# Designing a helical minibinder against a DUF3168 protein

A protein surface made largely of strands and loops poses a chemical problem when greasy side chains sit among polar and charged ones. A binder gains by shielding the greasy groups from water, but any polar group it buries along the way needs a replacement for the water it loses. The site considered here, on a DUF3168 domain-containing protein from Pseudoclavibacter, has this mixed character.

Target sequence: MARVTPPDLELWLADYGRSQLPGVMLGNKFPGGELPDGLIVIQDFSGIKTPPLSFERRVGFTVIAGTRSNDKPAGDLARLALGIFSDPYLPFLDGPITSIDDDDIIGPERVAETQDRARCYFTVGYTVVGST

Starting binder, 81 residues: SLDELKEAAEKIKSYEAFKRKYDDPEEAFDRMEELKEIMGRMMAALAELKARDPNDPEYQELVRLEIELLDLYMEFQRLNQ

Folding the sequences together gives this model.
Amino acid sequence: MARVTPPDLELWLADYGRSQLPGVMLGNKFPGGELPDGLIVIQDFSGIKTPPLSFERRVGFTVIAGTRSNDKPAGDLARLALGIFSDPYLPFLDGPITSIDDDDIIGPERVAETQDRARCYFTVGYTVVGST
Amino acid sequence: SLDELKEAAEKIKSYEAFKRKYDDPEEAFDRMEELKEIMGRMMAALAELKARDPNDPEYQELVRLEIELLDLYMEFQRLNQ
Repeated sequence: MARVTPPDLELWLADYGRSQLPGVMLGNKFPGGELPDGLIVIQDFSGIKTPPLSFERRVGFTVIAGTRSNDKPAGDLARLALGIFSDPYLPFLDGPITSIDDDDIIGPERVAETQDRARCYFTVGYTVVGST
Repeated sequence: SLDELKEAAEKIKSYEAFKRKYDDPEEAFDRMEELKEIMGRMMAALAELKARDPNDPEYQELVRLEIELLDLYMEFQRLNQ
């Protein structure tokens, strides 16, 4: 079944985030090997739906920066990223987002990391138009 | 229902198939999509519970489960890069 799919939302958000966060690595997968100084992993968890004109997406953002003993950079980056990815100007940009669902924001929450890094997690809800 | 979602989350958290590398990339993709679907349903349930009462112990339980599923997803993704 061919579908209008959210993979474009992950890419779009990563491209948008790169324009807003120079020096931070953004993508939809954890990099292999050594983690960069600042990393945001963007994942659209809403699944794949039959193609509609618009639908709700719930996106998770994993933020890695700093170390376990110096975790302020991770918290700072997570709060900055939340502001960027929930910016009310997003629906006015040339892209798929038509609204931000403020009631769907969770976090930022500090979470465990096995490497000597600090990790935060937050979520943002969006309404988007689909594309073929 | 919420109870069914919590049961699905606990089952998938313990499922050994998500803790190993797959030889077939299409199978790995299908498993990853299955886990993402459950996580998306969890995010929707969290949003509904937050709107009702963010101090509800059930909300805090689902936040914990969401983070545990996220860890599983990240490990599965790492294994199947």

All structures here are models, so every effect on binding is a prediction rather than a measurement. Each trial changes the binder and compares the result with the reference, the best design so far. The first reference is the starting binder, which the models cannot place reliably on the target.

## 1. M39Q + E66D

M39Q + E66D leaves predicted affinity essentially unchanged. The first change makes a greasy side chain on binder helix 2 polar, and the second shortens an acid on helix 3. Neither design settles into a dependable position, so there are no contacts to compare. The starting binder remains the reference.

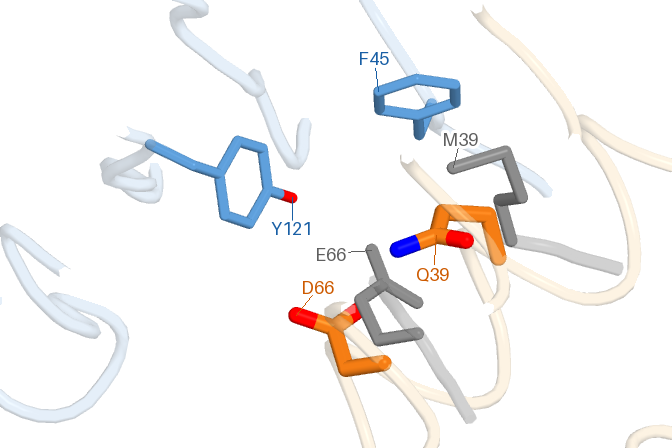
M39Q + E66D with target Phe45 and Tyr121; in the close-ups, old side chains are gray, new ones orange and target residues blue. These views use one predicted model apiece and draw its polar contacts as dashes; the description keeps to bonds found in a majority of the models.

## 2. Q81G

With Q81G, predicted affinity stays about level. This change removes the side chain from the binder's last residue, in the loop after helix 3. The binding arrangement remains uncertain, and the glutamine is kept.

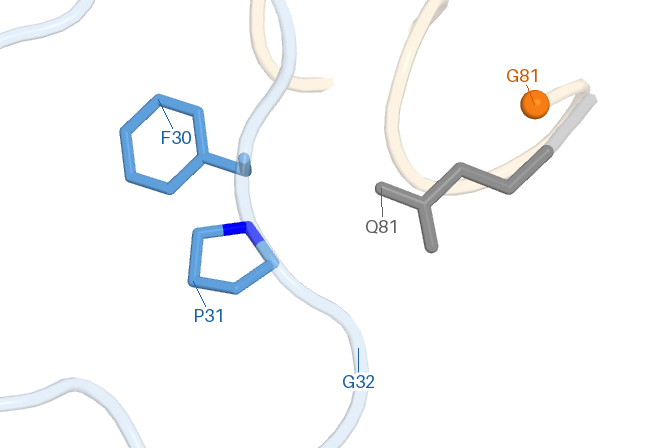
Q81G with target Phe30, Pro31 and Gly32.

## 3. M74I

M74I makes no appreciable difference to predicted affinity. Isoleucine keeps this helix 3 position hydrophobic while trading a flexible chain for a branched one. The binder still has no well-defined placement, and its Met74 stays.

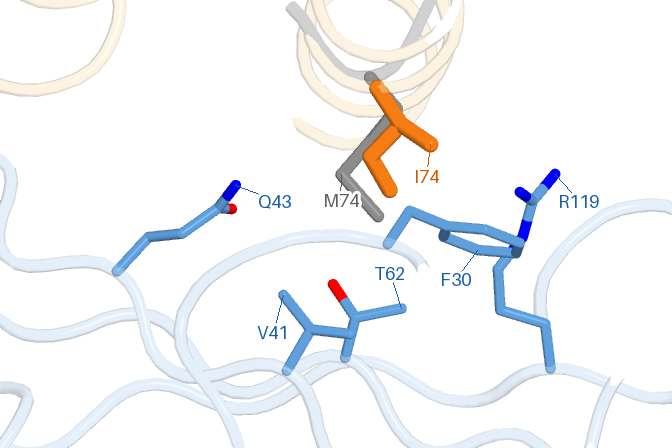
M74I with target Phe30, Val41, Gln43, Thr62 and Arg119.

## 4. E37Y

After E37Y, predicted affinity is much the same. An aromatic ring replaces an acid on helix 2, but the models again give no trustworthy complex. The change is set aside.

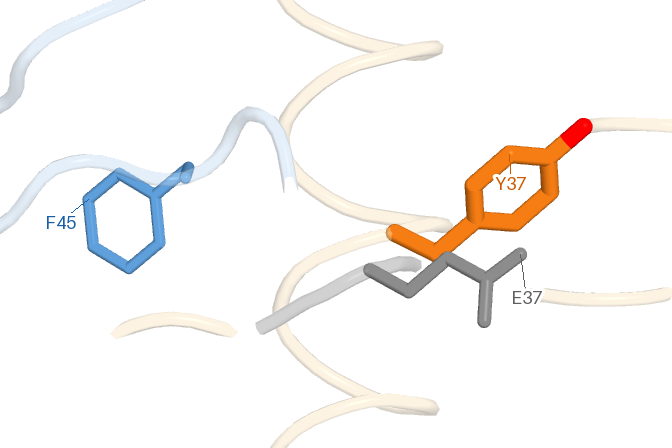
E37Y with target Phe45.

## 5. M39V

M39V increases predicted affinity. The binder now adopts a credible position, with its Val39 on helix 2 resting against target Phe45. A compact hydrocarbon is a reasonable partner for an exposed aromatic ring. Methionine is also hydrophobic, however, and without a reliable earlier complex we cannot say why valine does better here. This design becomes the reference.

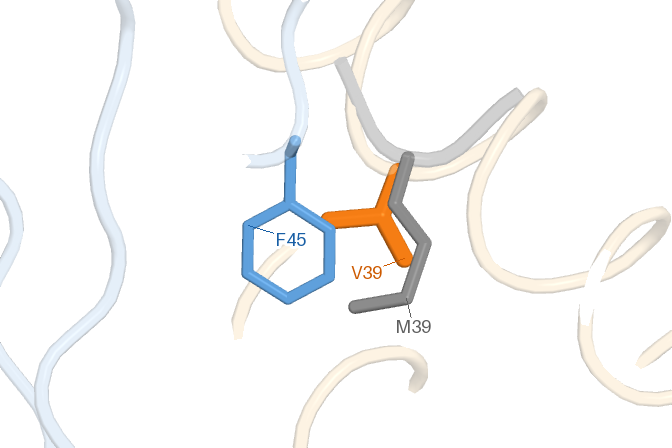
M39V with target Phe45.

## 6. Y73Q

Y73Q decreases predicted affinity sharply. In the reference, binder Tyr73 on helix 3 lies against target Gln43 and Phe45 and forms a hydrogen bond with that glutamine. With the change, the complex is no longer well defined. Glutamine can also form hydrogen bonds, so the likelier loss is the broad, flat surface of the ring. The tyrosine stays.

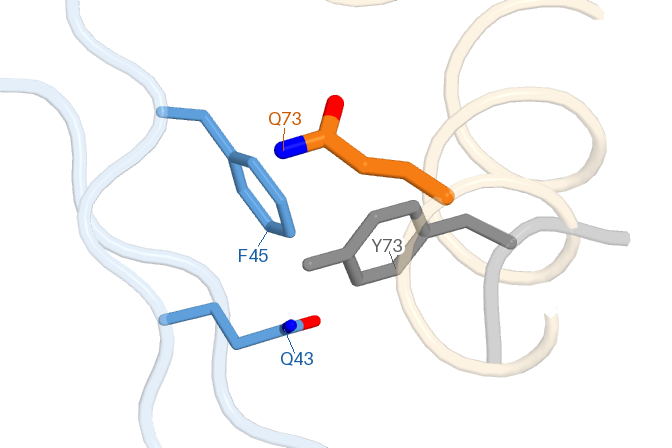
Y73Q with target Gln43 and Phe45.

## 7. M74F

Predicted affinity holds roughly steady with M74F. Binder Met74 touches target Phe30, Val41, Gln43, Thr62 and Tyr121, and phenylalanine keeps all of these except Tyr121. Elsewhere, binder Glu66 picks up target Tyr121, binder Val63 shifts from target Ile106 to Glu109, and binder Lys50 loses its contacts with target Asp102 and Asp103. Gains and losses may cancel. The reference stands.

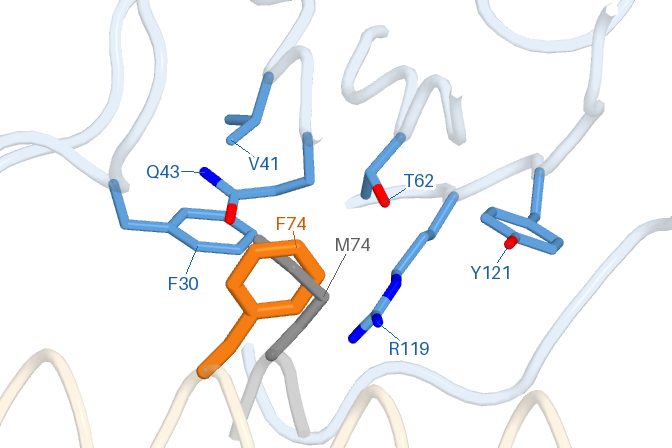
M74F with target Phe30, Val41, Gln43, Thr62, Arg119 and Tyr121.

## 8. A47F + R78K

A47F + R78K brings a large decrease in predicted affinity. Binder Ala47, on helix 2, sits against target Asp104. Binder Arg78, on helix 3, touches target Phe30 and Gln115 and forms a salt bridge with Glu113, although it also lies near the like-charged target Arg119.

The variant cannot be placed reliably. A bulky ring may not fit where a methyl group did, or lysine may fail to reproduce the contacts of arginine's flat, charged tip. The trial cannot separate these explanations, and both changes are dropped.

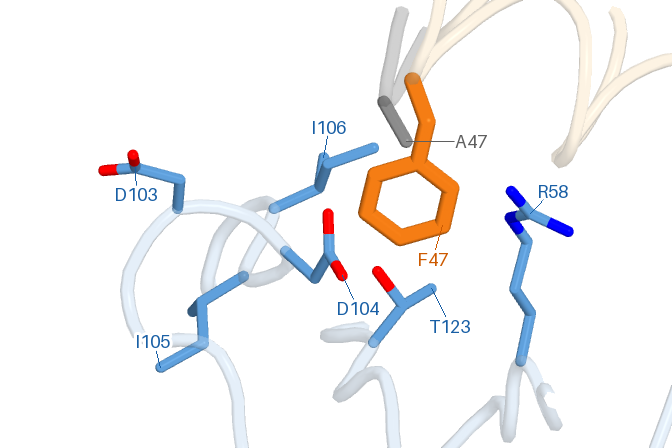
A47F with target Arg58, Asp103, Asp104, Ile105, Ile106 and Thr123.

## 9. V63F

V63F produces a large increase in predicted affinity. Valine at this helix 3 position reaches only target Ile106, whereas phenylalanine spans target Ile106, Glu109, Val111 and Tyr121. The ring probably covers a largely hydrophobic patch that valine leaves exposed.

There are losses too: binder Lys50 parts from target Asp102 and Asp103, and binder Ile67 from target Glu109. The wider coverage appears to outweigh them, and the reference now carries M39V + V63F.

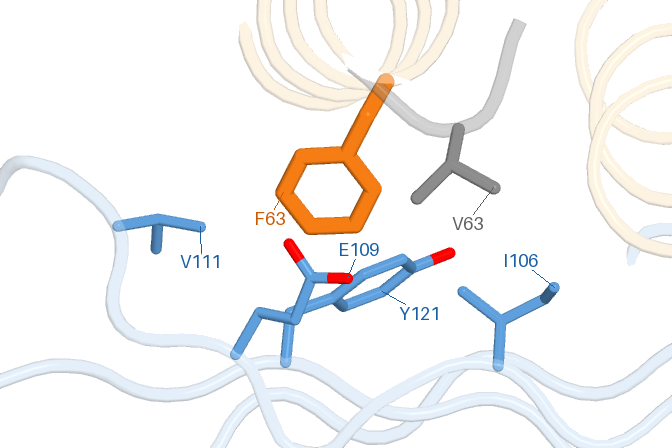
V63F with target Ile106, Glu109, Val111 and Tyr121.

## 10. A44Y

Predicted affinity decreases with A44Y. Binder Ala44, on helix 2, touches target Arg58. Tyrosine keeps that contact and adds a hydrogen bond to the backbone of target Glu56, while binder Met74 moves from target Gln43 to Thr62. These contacts do not explain the decrease, a reminder that an extra hydrogen bond guarantees nothing. The alanine is retained.

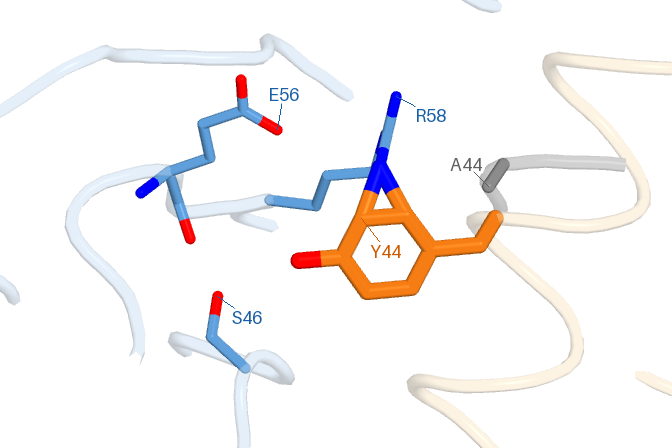
A44Y with target Ser46, Glu56 and Arg58.

## 11. K36R + D71T

K36R + D71T decreases predicted affinity. On binder helix 2, Arg36 preserves the lysine's contact with target Phe45 and adds a hydrogen bond to the backbone of target Asp44. On binder helix 3, the salt bridge from Asp71 to target Arg119 gives way to a hydrogen bond from neutral Thr71. Binder Met74 again exchanges target Gln43 for Thr62.

Losing the charge pair is a plausible cause, though neither change is tested alone. Neither is kept.

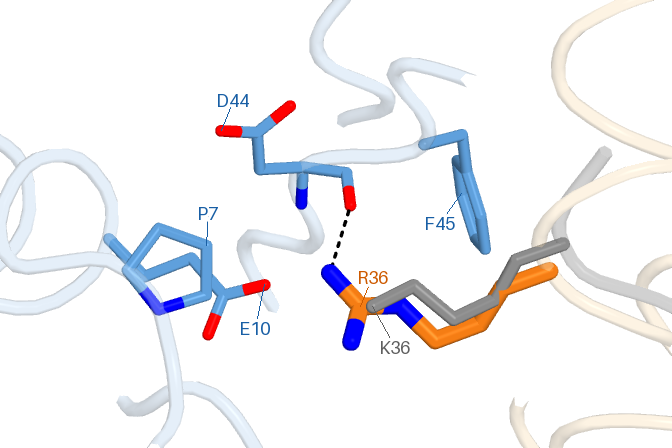
K36R with target Pro7, Glu10, Asp44 and Phe45.

## 12. E33D + Y73F

E33D + Y73F has little effect on predicted affinity. Binder Glu33, on helix 2, has no persistent partner, and aspartate only grazes target Gly47 and Ile48. Binder Phe73 meets target Gln43 and Phe45 just as the tyrosine does, and binder Lys36 gains a salt bridge with target Glu10.

Read alongside trial 6, this suggests that the ring at binder position 73 matters more than its hydroxyl. The reference stays as it is.

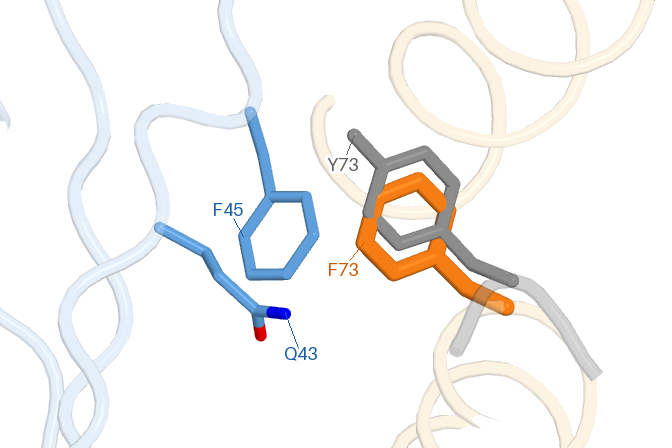
Y73F with target Gln43 and Phe45.

## 13. V39M + M74F

With V39M + M74F, predicted affinity increases. The restored binder Met39 touches target Phe45, as valine does. In this reference, binder Met74 reaches only target Phe30 and Gln43, and phenylalanine extends the coverage to target Val41 and Thr62. Binder Tyr73 also regains its hydrogen bond to target Gln43.

The added coverage could explain the gain, but the two changes share the result. M74F is neutral in trial 7, and this methionine is the one replaced to advantage in trial 5, so a residue's value seems to depend on the rest of the design. Both changes enter the reference.

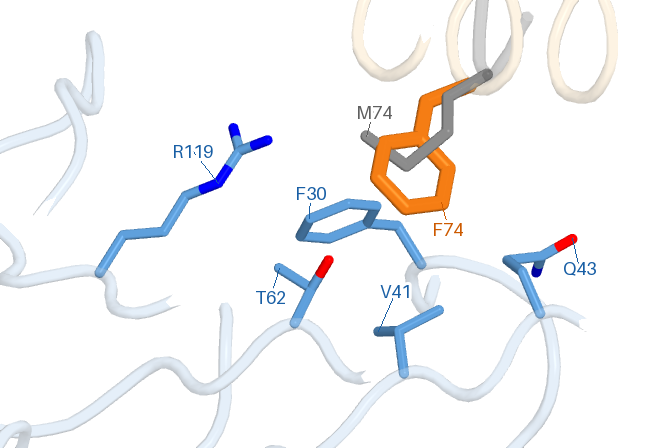
M74F with target Phe30, Val41, Gln43, Thr62 and Arg119.

## 14. F29R + Y59F

F29R + Y59F leaves predicted affinity about where it was. Binder position 29, on helix 2, makes no lasting target contact with either side chain. On helix 3, binder Phe59 keeps the tyrosine's contact with target Ile106 but cannot form its hydrogen bond to target Glu109. Binder Lys36 gains a hydrogen bond to the backbone of target Asp44, while binder Tyr73 leaves target Phe45. The hydroxyl at binder position 59 appears dispensable, but the pair is not adopted.

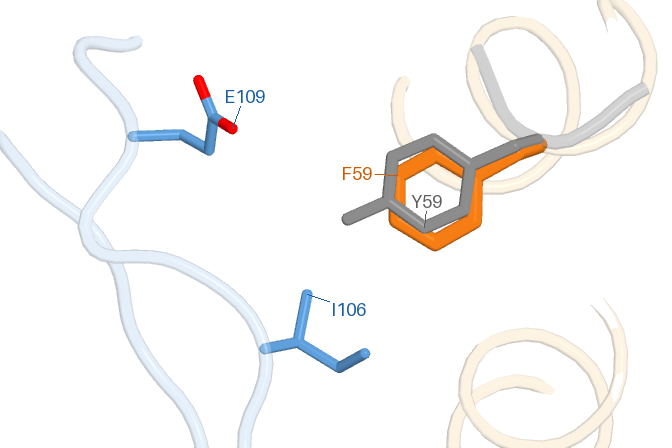
Y59F with target Ile106 and Glu109.

## 15. E66H + L70N

Predicted affinity increases with E66H + L70N, both on helix 3. Binder Glu66 forms a hydrogen bond with target Tyr121. Histidine keeps that bond and also lays its ring against target Phe45 and Tyr121, the residues that binder Leu70 had covered. Binder Asn70 instead forms hydrogen bonds with target Gln43 and Thr62. Meanwhile, binder Tyr73 loses its hydrogen bond to target Gln43, and binder Met43 moves from target Phe45 and Val59 to Val124.

The changes may be complementary: histidine takes over the aromatic contacts while asparagine satisfies polar groups nearby. Neither can be credited alone, and both are carried forward.

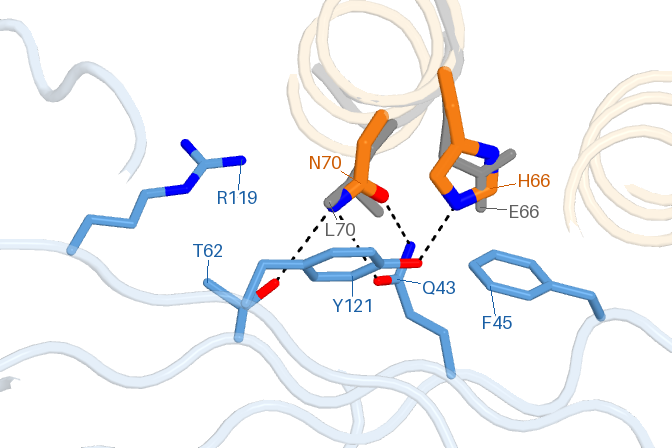
E66H + L70N with target Gln43, Phe45, Thr62, Arg119 and Tyr121.

## 16. K36D + I67T

K36D + I67T decreases predicted affinity. Binder Lys36 lies against target Phe45, whereas the shorter Asp36 only brushes target Asp44 and Phe45. On helix 3, binder Ile67 touches target Val111 and Tyr121, but threonine retains only Val111. Among other shifts, binder His66 loses target Phe45, and binder Glu33 loses a hydrogen bond to the backbone of target Ile48.

Placing one acid beside another may be costly, as may thinning the hydrophobic cover over target Tyr121. Either could contribute, and the reference is retained.

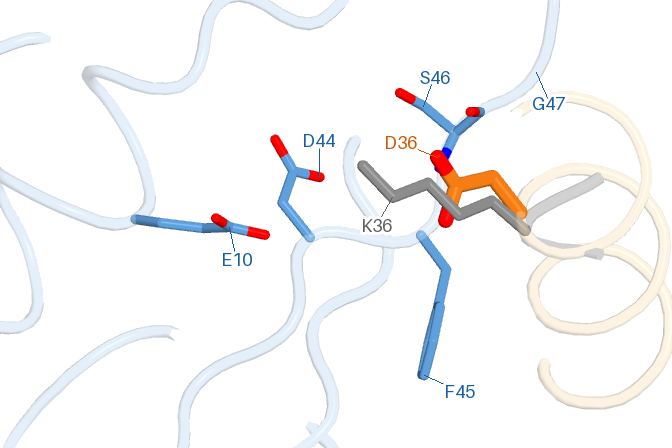
K36D with target Glu10, Asp44, Phe45, Ser46 and Gly47.

## 17. E33S

E33S leaves predicted affinity virtually unchanged. Serine gives up the hydrogen bond from binder Glu33 to the backbone of target Ile48 and finds no regular partner. Elsewhere, binder Lys36 forms a salt bridge with target Glu10, and binder Met43 gains contact with target Asp104. The lost bond may be minor or offset by these gains. The glutamate stays.

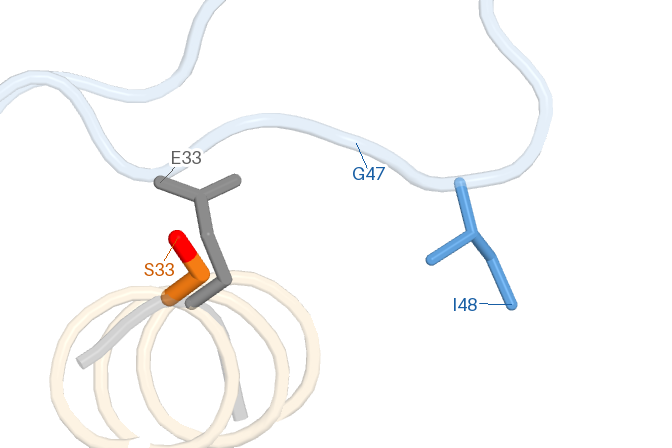
E33S with target Gly47 and Ile48.

## What this target wants from a binder

The best design overall comes from trial 15. It carries V63F + E66H + L70N + M74F, with binder position 39 back at methionine. Its modelled interface is well defined, and its predicted affinity is far higher than that of the starting binder.

Final binder: SLDELKEAAEKIKSYEAFKRKYDDPEEAFDRMEELKEIMGRMMAALAELKARDPNDPEYQELFRLHIELNDLYFEFQRLNQ

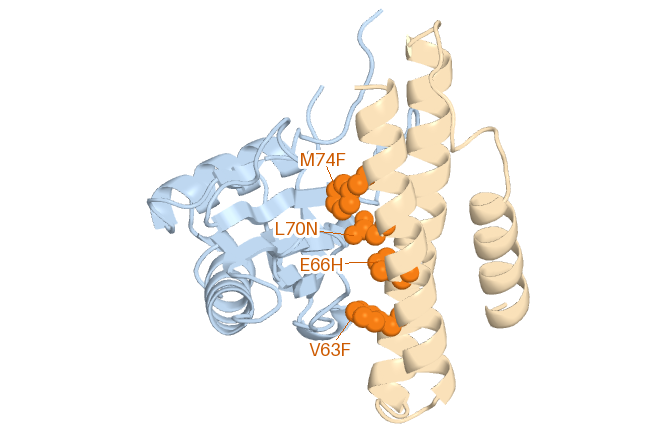
The final complex, with the target pale blue, the binder pale orange and side chains that differ from the start as orange spheres.

The predictions favor a row of rings along binder helix 3. The clearest case is Phe63, covering target Ile106, Glu109, Val111 and Tyr121. Binder position 73 appears to need an aromatic ring beside target Gln43, with tyrosine or phenylalanine serving. Binder Phe74 covers target Phe30, Val41, Gln43 and Thr62, although its benefit appears only in combination.

Between these rings, the models favor matched polar chemistry. Binder His66 and Asn70 work as a pair, supplying hydrogen bonds to target Tyr121, Gln43 and Thr62. It also seems prudent to keep binder Ile67 against target Val111 and Tyr121, and binder Asp71 paired with target Arg119. On binder helix 2, Lys36 and a hydrophobic residue at position 39 provide cover for target Phe45. Binder positions 29 and 33 look tolerant.

The predictions argue against glutamine at binder position 73 and tyrosine at 44. With less certainty, because the changes come in pairs, they discourage bulk at binder position 47, lysine at 78, an acid at 36, and threonine at 67 or 71. Overall, they favor covering the target's hydrophobic patches while giving the neighboring polar groups suitable partners.